The target is a HicA family toxin from a type II toxin-antitoxin system of Alphaproteobacteria. The site considered here consists of helices and adjoining loops from both ends of its chain.

Target sequence: MTQIEKLYARLVKNRAAMRFADFERILKSFGFTLDRINGSHHIYKHPTVPRRLSIQPRGGQAKPYQIDQFLDMVEEFGLEMKK

The binder is an antibody Fv, starting from: VH: EVQLVESGGGLVQPGGSLRLSCAASGFTSHINLMNWVRQAPGKGLEWVGEIIIVGDFDTTHYAESVKGRFTISRDDSKNSLYLQMNSLKTEDTAVYYCARFSLFPGRTRIRGNEPDPWGQGTTVTVSS VL: DIVMTQTPLSLSVTPGQPASISCKSSQSVLNSDGFTFLNWVLQKPGQSPQRLIYEGSNRASGVPDRFSGSGSGTDFTLKISRVEAEDVGVYYCMQTLGNTTFGQGTKLEIK

The predicted pose of the binder on its target:
């Protein structure tokens, strides 16, 4: 398993603190692409998701509620990690 | 709704092998965290192992008592989970459950109206 | 592995009276984000286990409010404010922070 696959597996198991950069790598591995940056907000899009995902760091960490928004999108839209 | 049904239990001699199945409905393959739990006659619950689904790959963990003898796998096309049991011992005699445990507090698909299903169990008897 | 220790292992309660079950873990089941990986599970006679409490204190869907969970870190308590006949069974505490482990179980009976 790759480093990103291991990080995602830990997130599914018991949601640990995650660096913002690692969360961005996970989004990209699921096919999200950066749409724009508004201030500290990084706004991501996905071709099969009809809404944007806005994320921003808190002390270099990903915010737990934004991680949950991503995981809800994965379930709702059947997203899978790209190769 | 998520529903789990175990099958494949039976009588087997020590040293034998058996494969249990857990048929799942209502699951999506990309979010499955699944567990096997067993209960010996008259005893408490004992965790056997877990599978965490990571895209096309799986991560598995096992109780020390079964490590090296038991293997958890899945078949995404059949929405099924398997427990391959090798080198069976009399101590492995139990009812085997597949189950999903809720792990995260804030996600609606895990907490809201979605139950944490346990199957009805399948009985394995390891006896001469 | 994290060892889970329940007390008492058996209790007999007059209907309408309260019950209390203690669960202690050999190490903290609280992660760095403050989430509690402690659950309570009930196995009624002849049935599969079912979840009662998750994250130490949250009732699962359909669980009556006479059930409550409390505690933190290593010490947890399940309380039933007024025991009813349908509450009979074996109660397990269960942690999922590491490899999942269960307490020994507490058998609740009506006297």
């Amino acid at each position: 398993m790759t480093q990103i696959e291991k990080l995602y597996a830990r997130l599914v198991k018991n949601r640990a603190a995650m660096r913002f950069a690692d969360f961005e790598r996970i989004l990209k591995s699921f096919g999200f692409t950066l749409d724009r940056i508004n201030g500290s907000h990084h706004i991501y899009k996905h071709p099969t998701v009809p809404r944007r995902l806005s994320i921003q760091p808190r002390g270099g960490q990903a915010k737990p509620y934004q991680i949950d928004q991503f995981l809800d999108m994965v379930e709702e839209f059947g997203l899978e990690m790209k190769k | 709704e998520v529903q789990l049904v175990e099958s494949g239990g039976g009588l087997v001699q020590p040293g034998g092998s058996l494969r249990l199945s857990c048929a799942a409905s209502g699951f999506t393959s990309h979010i499955n965290l699944m567990n096997w739990v067993r209960q010996a006659p008259g005893k408490g619950l004992e965790w056997v192992g877990e599978i965490i689904i990571v895209g096309d790959f799986d991560t598995t963990h096992y109780a020390e008592s079964v490590k090296g003898r038991f293997t958890i796998s899945r078949d995404d096309s059949k929405n099924s989970l398997y427990l391959q049991m090798n080198s069976l011992k009399t101590e492995d005699t139990a009812v085997y459950y597949c189950a999903r445990f809720s792990l995260f507090p804030g996600r609606t698909r895990i907490r809201g109206n979605e139950p944490d299903p346990w199957g009805q169990g399948t009985t394995v008897t390891v006896s001469s | 592995d994290i060892v889970m220790t329940q007390t008492p292992l058996s209790l007999s309660v007059t209907p309408g009276q309260p019950a209390s079950i203690s669960c202690k873990s050999s190490q903290s089941v609280l992660n760095s984000d403050g989430f509690t990986f402690l659950n309570w599970v009930l196995q009624k006679p002849g049935q599969s286990p079912q979840r009662l409490i998750y994250e130490g204190s949250n009732r699962a869907s359909g669980v009556p409010d006479r059930f409550s969970g409390s505690g933190s870190g290593t010490d947890f308590t399940l309380k039933i404010s007024r025991v009813e006949a349908e509450d009979v069974g074996v109660y397990y505490c269960m942690q999922t922070l590491g490899n999942t482990t269960f307490g020994q179980g507490t058998k609740l009976e009506i006297k």

Both the structures and the binding outcomes described here come from computation, not measurement. Numbering is sequential along each chain. Binder residues are marked heavy or light, and unmarked residues belong to the target.

The first variant combines heavy p.Asp56Asn in CDR-H2, heavy p.Pro105Arg in CDR-H3 and light p.Asp33Glu in CDR-L1. The starting design has no reliable pose from which to read the old contacts. The variant ranks higher and becomes the running best. Light Glu33 forms a salt bridge with Arg58 and rests on Pro64, heavy Asn56 grazes Met81 and Lys83, and heavy Arg105 finds no consistent partner. Glutamate's longer reach may help, but no mutation can be credited alone.

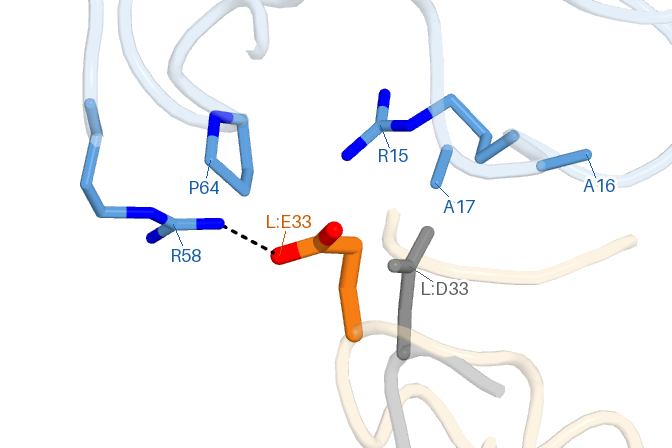
Light p.Asp33Glu near Arg58 and Pro64, with the old side chain gray, the new one orange and target residues blue. Dashes in these pictures mark polar contacts in a single prediction; some don't hold up in repeat predictions, and the text doesn't count them.

In CDR-H3, heavy p.Phe104Tyr adds a hydroxyl to a ring lying against Glu75. It is predicted to be harmless but no improvement, and is not kept. The tyrosine lies on Asn14 and Arg15 instead, while Glu75 gains a salt bridge with heavy Arg109 and loses a hydrogen bond from the heavy Ile31 backbone. These shifts may offset each other.

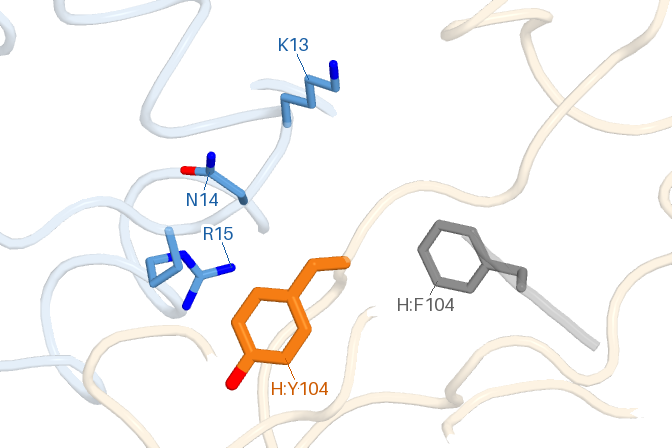
Heavy p.Phe104Tyr beside Asn14 and Arg15, with the old binder overlaid on the new pose.

Heavy p.Leu33Val and heavy p.Ile52Val shorten a CDR-H1 residue touching Lys13 and a CDR-H2 residue touching Ala9, Val12 and Lys13. The pair ranks lower. The binder can no longer be placed reliably, perhaps because one or both valines fall short of this helix.

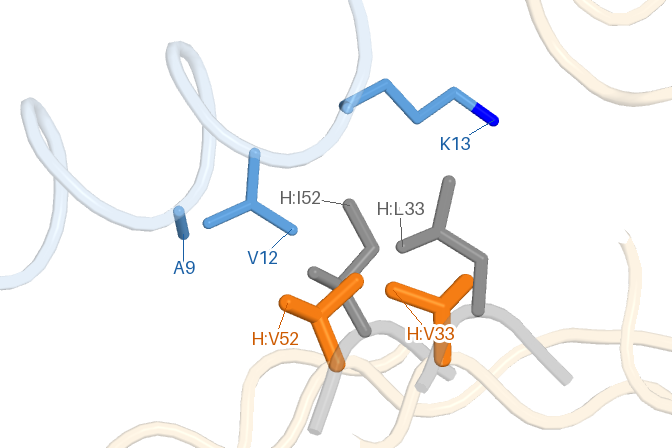
Heavy p.Leu33Val and p.Ile52Val with Ala9, Val12 and Lys13.

Heavy p.Ser29Ala removes the hydroxyl from a CDR-H1 serine that hydrogen bonds to Glu75. This is predicted to be harmful. The pose becomes uncertain, suggesting that a donor to the carboxylate helps anchor the loop.

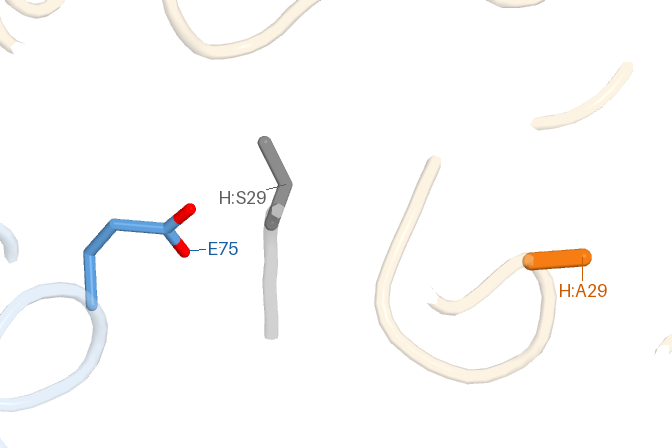
Heavy p.Ser29Ala beside Glu75, overlaid on the earlier pose.

The next variant pairs heavy p.Arg109Ser in CDR-H3 with light p.Phe37Pro in CDR-L1. The arginine contacts Leu71 and the like-charged Arg15, and the phenylalanine covers Asn14. The variant ranks lower, and no dependable pose emerges. Any relief of charge repulsion is probably outweighed by lost packing or by proline's constraint on the backbone.

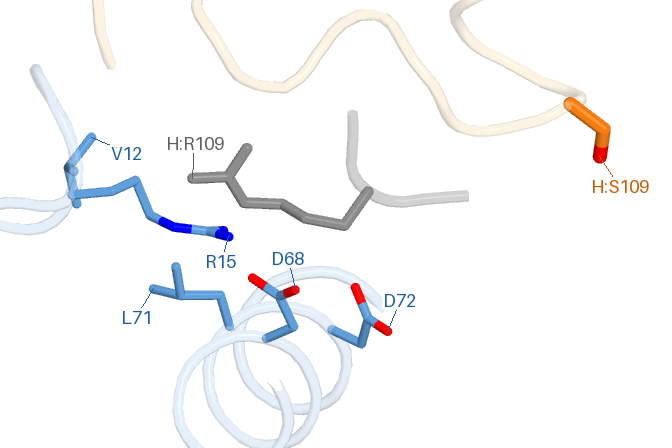
Heavy p.Arg109Ser near Arg15 and Leu71, overlaid on the earlier pose.

Heavy p.His30Lys in CDR-H1 comes with light p.Leu97Arg in CDR-L3. The histidine nestles against Glu75, Gly78, Leu79 and Glu80, hydrogen bonding to the Leu79 backbone and, through its own backbone, to Glu75. The leucine touches Asn14 and bonds to it through its main chain. Together the mutations are predicted to be harmful. The pose is unresolved, and long, flexible cations may be poor substitutes at one or both positions.

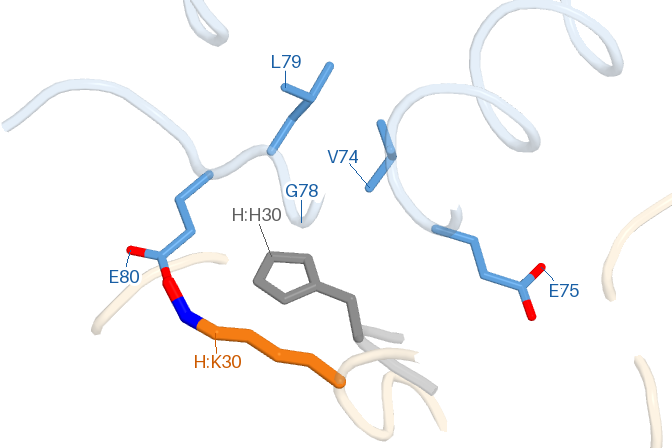
Heavy p.His30Lys with Glu75, Gly78, Leu79 and Glu80.

Heavy p.Glu50Asp, light p.Ser32Asp and light p.Glu33Ile alter, respectively, residues that form a salt bridge with Lys13, a hydrogen bond to the Ala17 backbone, and the contacts with Arg58 and Pro64. The variant ranks about level with the running best, which stays. Both aspartates preserve those polar contacts, and light Ile33 lies on Ala17 and Pro64, although heavy Ser29 and heavy Ile31 lose their bonds to Glu75. The Arg58 bridge thus appears dispensable in this combination.

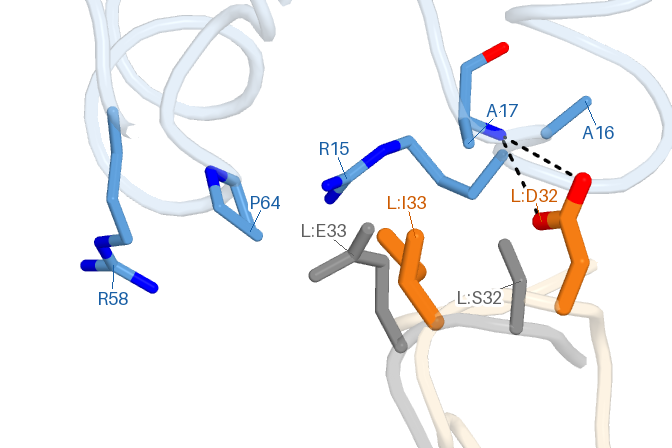
Light p.Ser32Asp and p.Glu33Ile near Ala17, Arg58 and Pro64.

Heavy p.Ile52Leu and light p.Ser32Asn revisit the isoleucine on Ala9, Val12 and Lys13 and the serine bonded to Ala17. This variant ranks far higher and is carried forward. Heavy Leu52 contacts only Ala9, while light Asn32 keeps the backbone bond and adds packing on Ala16 and Ala17. Heavy Ile31 releases Val74 and Glu75, and heavy Phe57 leaves Met1. Leucine's branching or the larger amide may fit better, but their effects are not separated.

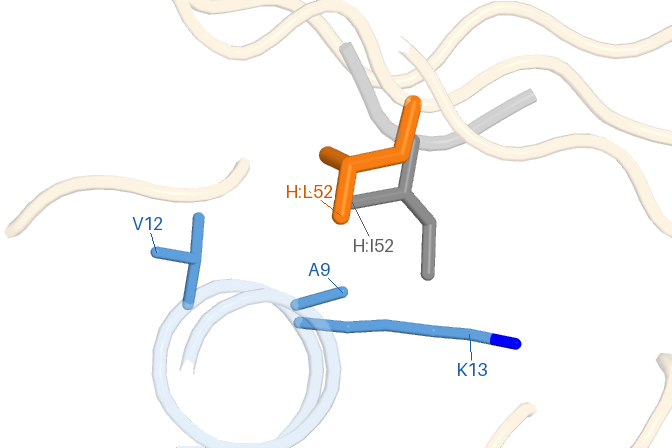
Heavy p.Ile52Leu with Ala9, Val12 and Lys13.

Within CDR-H2, heavy p.Leu52Asp and heavy p.Thr59Val replace the residues resting on Ala9 and Met1. The result ranks far lower and lacks a trustworthy pose. Burying a carboxylate against a nonpolar helix face is a likely cost, though losing the threonine hydroxyl may contribute.

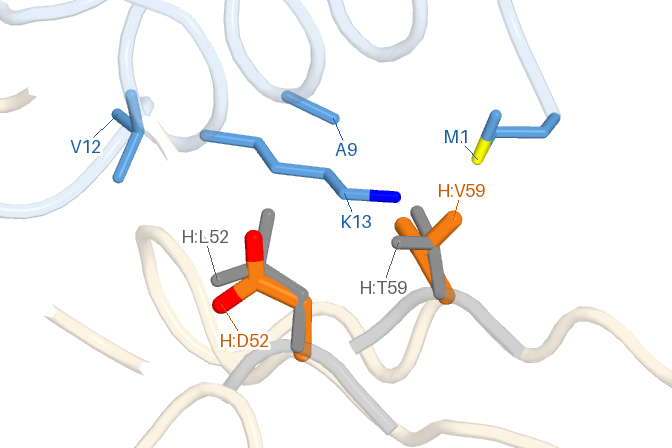
Heavy p.Leu52Asp and p.Thr59Val near Ala9 and Met1, overlaid on the earlier pose.

Heavy p.Leu103Pro and heavy p.Phe104Leu change CDR-H3 residues that only brush the target, the first at Val12 and Lys13, the second at Val12 and Arg15. The pair is predicted to be very harmful. Heavy Pro103 nevertheless settles on Lys13 and heavy Leu104 on Arg15, so the contacts do not explain the drop. The original residues may support the loop's shape.

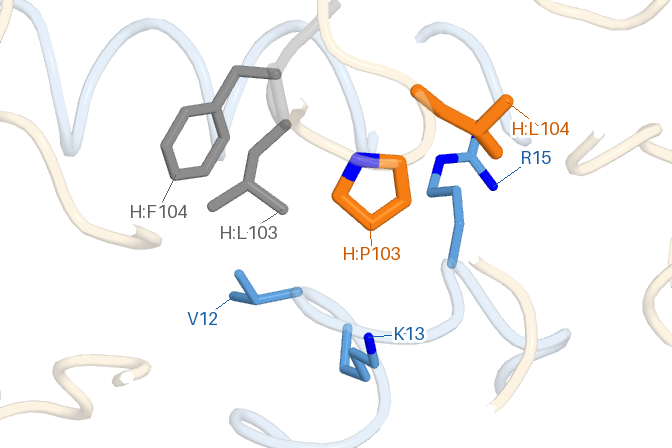
Heavy p.Leu103Pro and p.Phe104Leu near Val12, Lys13 and Arg15, with the old binder overlaid on the new pose.

Heavy p.Leu52Phe puts a ring where leucine meets Ala9. It ranks lower. The ring reaches Ala9, Val12 and Lys13, and heavy Phe57 regains Met1, but heavy Asn56 leaves Glu80, light Phe35 leaves Arg15, and light Asn32 loses its bond to Ala17. The extra bulk plausibly shifts the binder at the expense of contacts elsewhere.

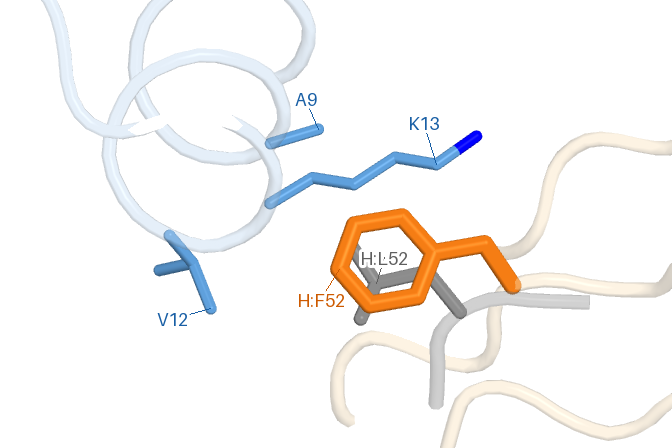
Heavy p.Leu52Phe with Ala9, Val12 and Lys13.

Light p.Phe37Thr exchanges the ring covering Asn14 for a small polar side chain. The variant ranks far lower. The threonine makes no lasting contact, and although the light Gly98 backbone gains a bond to Lys13, CDR-L1 loses its hydrogen bond to Ala17 and some packing on Ala17 and Arg15. The ring therefore seems to position the surrounding loop.

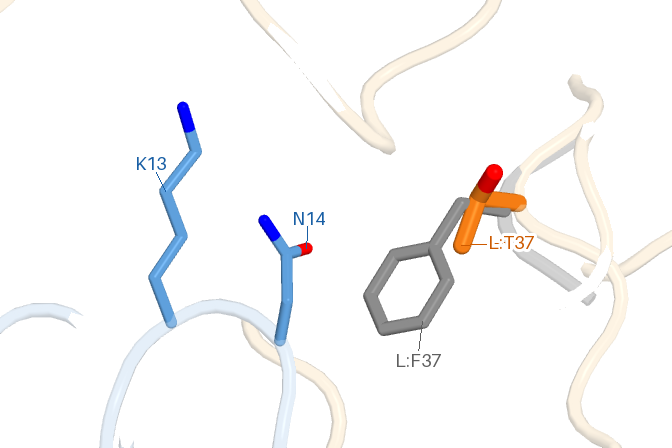
Light p.Phe37Thr beside Lys13 and Asn14.

Heavy p.Leu103Pro returns alongside light p.Asn32Ser, replacing the leucine that skims Val12 and Lys13 and the asparagine on Ala16 and Ala17. This combination is predicted to be harmful. The proline only grazes Val12, and the serine keeps the Ala17 bond without the packing. Both variants containing this proline rank lower, which casts suspicion on it, but neither isolates it.

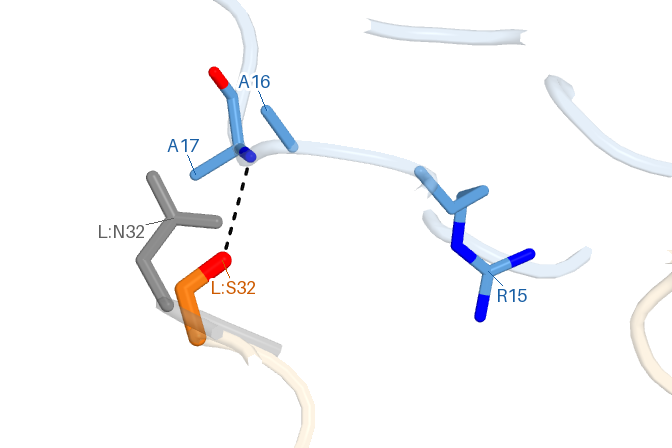
Light p.Asn32Ser with Arg15, Ala16 and Ala17.

Heavy p.Val54Leu lengthens a CDR-H2 side chain lying on Tyr8 and Val12. Ranking far higher, it becomes the running best. Leucine keeps both contacts and adds Ala9, while heavy His30 gains packing on Val74 and a bond to the Leu79 backbone. The longer side chain probably covers the hydrophobic helix face more fully.

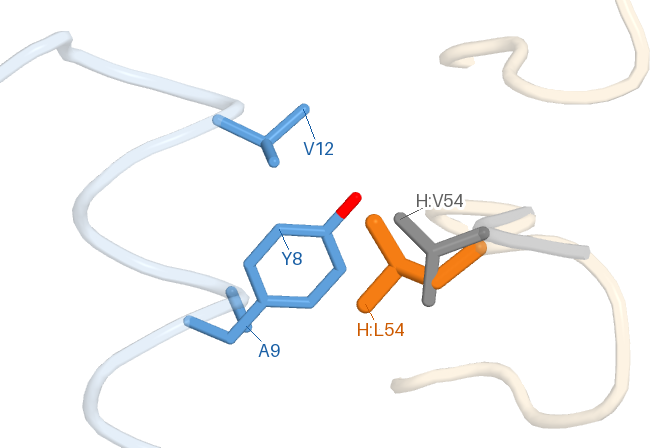
Heavy p.Val54Leu with Tyr8, Ala9 and Val12.

Heavy p.Ser29Gly removes a side chain that touches and hydrogen bonds to Glu75, while light p.Gly98Ser adds one where CDR-L3 skims Lys13. The variant ranks lower. Heavy Gly29 scarcely reaches Glu75, and light Ser98 stays marginal. The backbones of heavy His30 and heavy Ile31 now bond to Glu75, but heavy Leu103 slips off Val12. As with alanine, the missing hydroxyl is a plausible cause, though here it is not isolated.

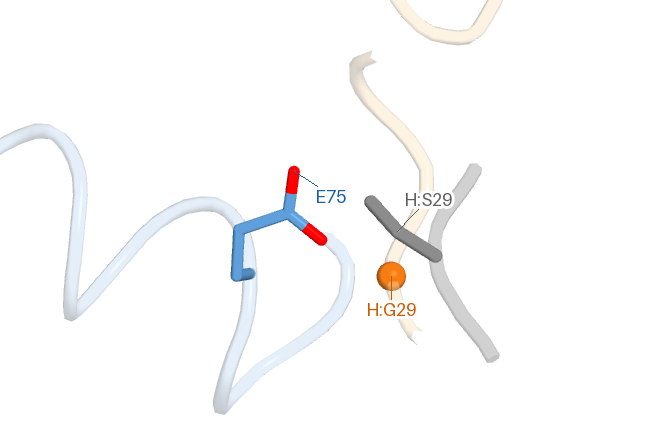
Heavy p.Ser29Gly beside Glu75.

Heavy p.Phe57Asn substitutes an amide for the CDR-H2 ring that contacts Glu5, Tyr8 and Met81. It is predicted to be strongly harmful. Asparagine retains only Glu5, and heavy His30 loses Val74, Gly78 and its bond to Leu79. The ring likely spans the target's two terminal segments in a way a small polar group cannot.

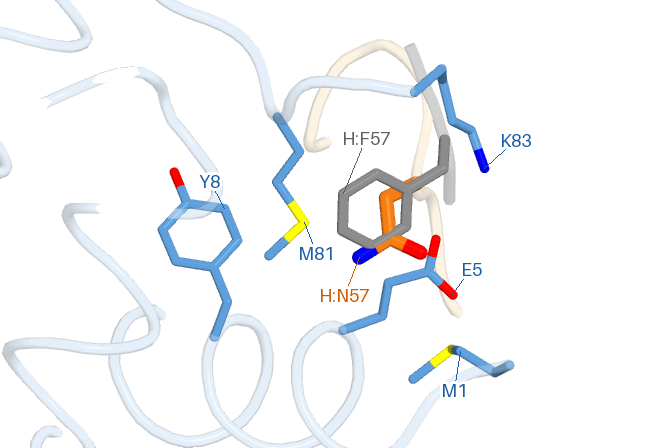
Heavy p.Phe57Asn with Glu5, Tyr8 and Met81.

The best design overall ranks far higher than the start and has a confidently predicted interface. It carries heavy p.Ile52Leu, p.Val54Leu, p.Asp56Asn and p.Pro105Arg, with light p.Ser32Asn and p.Asp33Glu.

Final sequence: VH: EVQLVESGGGLVQPGGSLRLSCAASGFTSHINLMNWVRQAPGKGLEWVGEILILGNFDTTHYAESVKGRFTISRDDSKNSLYLQMNSLKTEDTAVYYCARFSLFRGRTRIRGNEPDPWGQGTTVTVSS VL: DIVMTQTPLSLSVTPGQPASISCKSSQSVLNNEGFTFLNWVLQKPGQSPQRLIYEGSNRASGVPDRFSGSGSGTDFTLKISRVEAEDVGVYYCMQTLGNTTFGQGTKLEIK

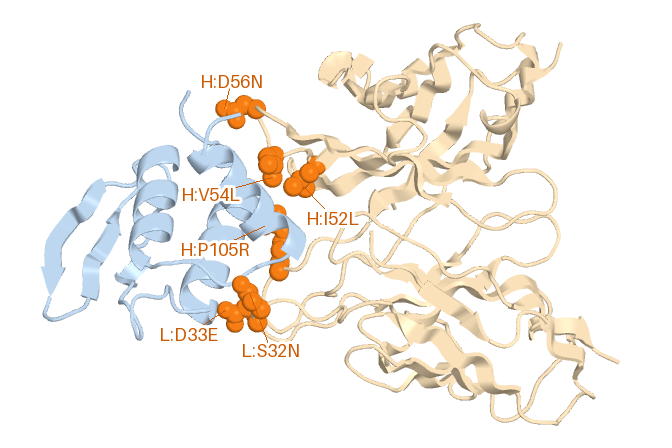
The final complex, with the target pale blue, the binder pale orange and side chains that differ from the start as orange spheres.

Against this target, the predictions favor a hydrophobic CDR-H2 over the helix bearing Tyr8, Ala9 and Val12: leucine at heavy 52 and 54, and phenylalanine at heavy 57 reaching across to Met81. On the following loop, they favor light Phe37 over Asn14 and a hydrogen-bonding residue such as light Asn32 against Ala17. Polar contacts surround this core in the final model. Heavy Ser29 and heavy Arg105 engage Glu75, heavy His30 bonds to the Leu79 backbone, and an acid at heavy 50 pairs with Lys13.

The single mutations argue most clearly against trading the rings at heavy 57 and light 37 for small polar residues, removing the hydroxyl at heavy 29, shortening heavy 54, or placing an aromatic at heavy 52. The combined mutations suggest, less certainly, avoiding charge at heavy 52, proline at heavy 103, and long cations at heavy 30 and light 97.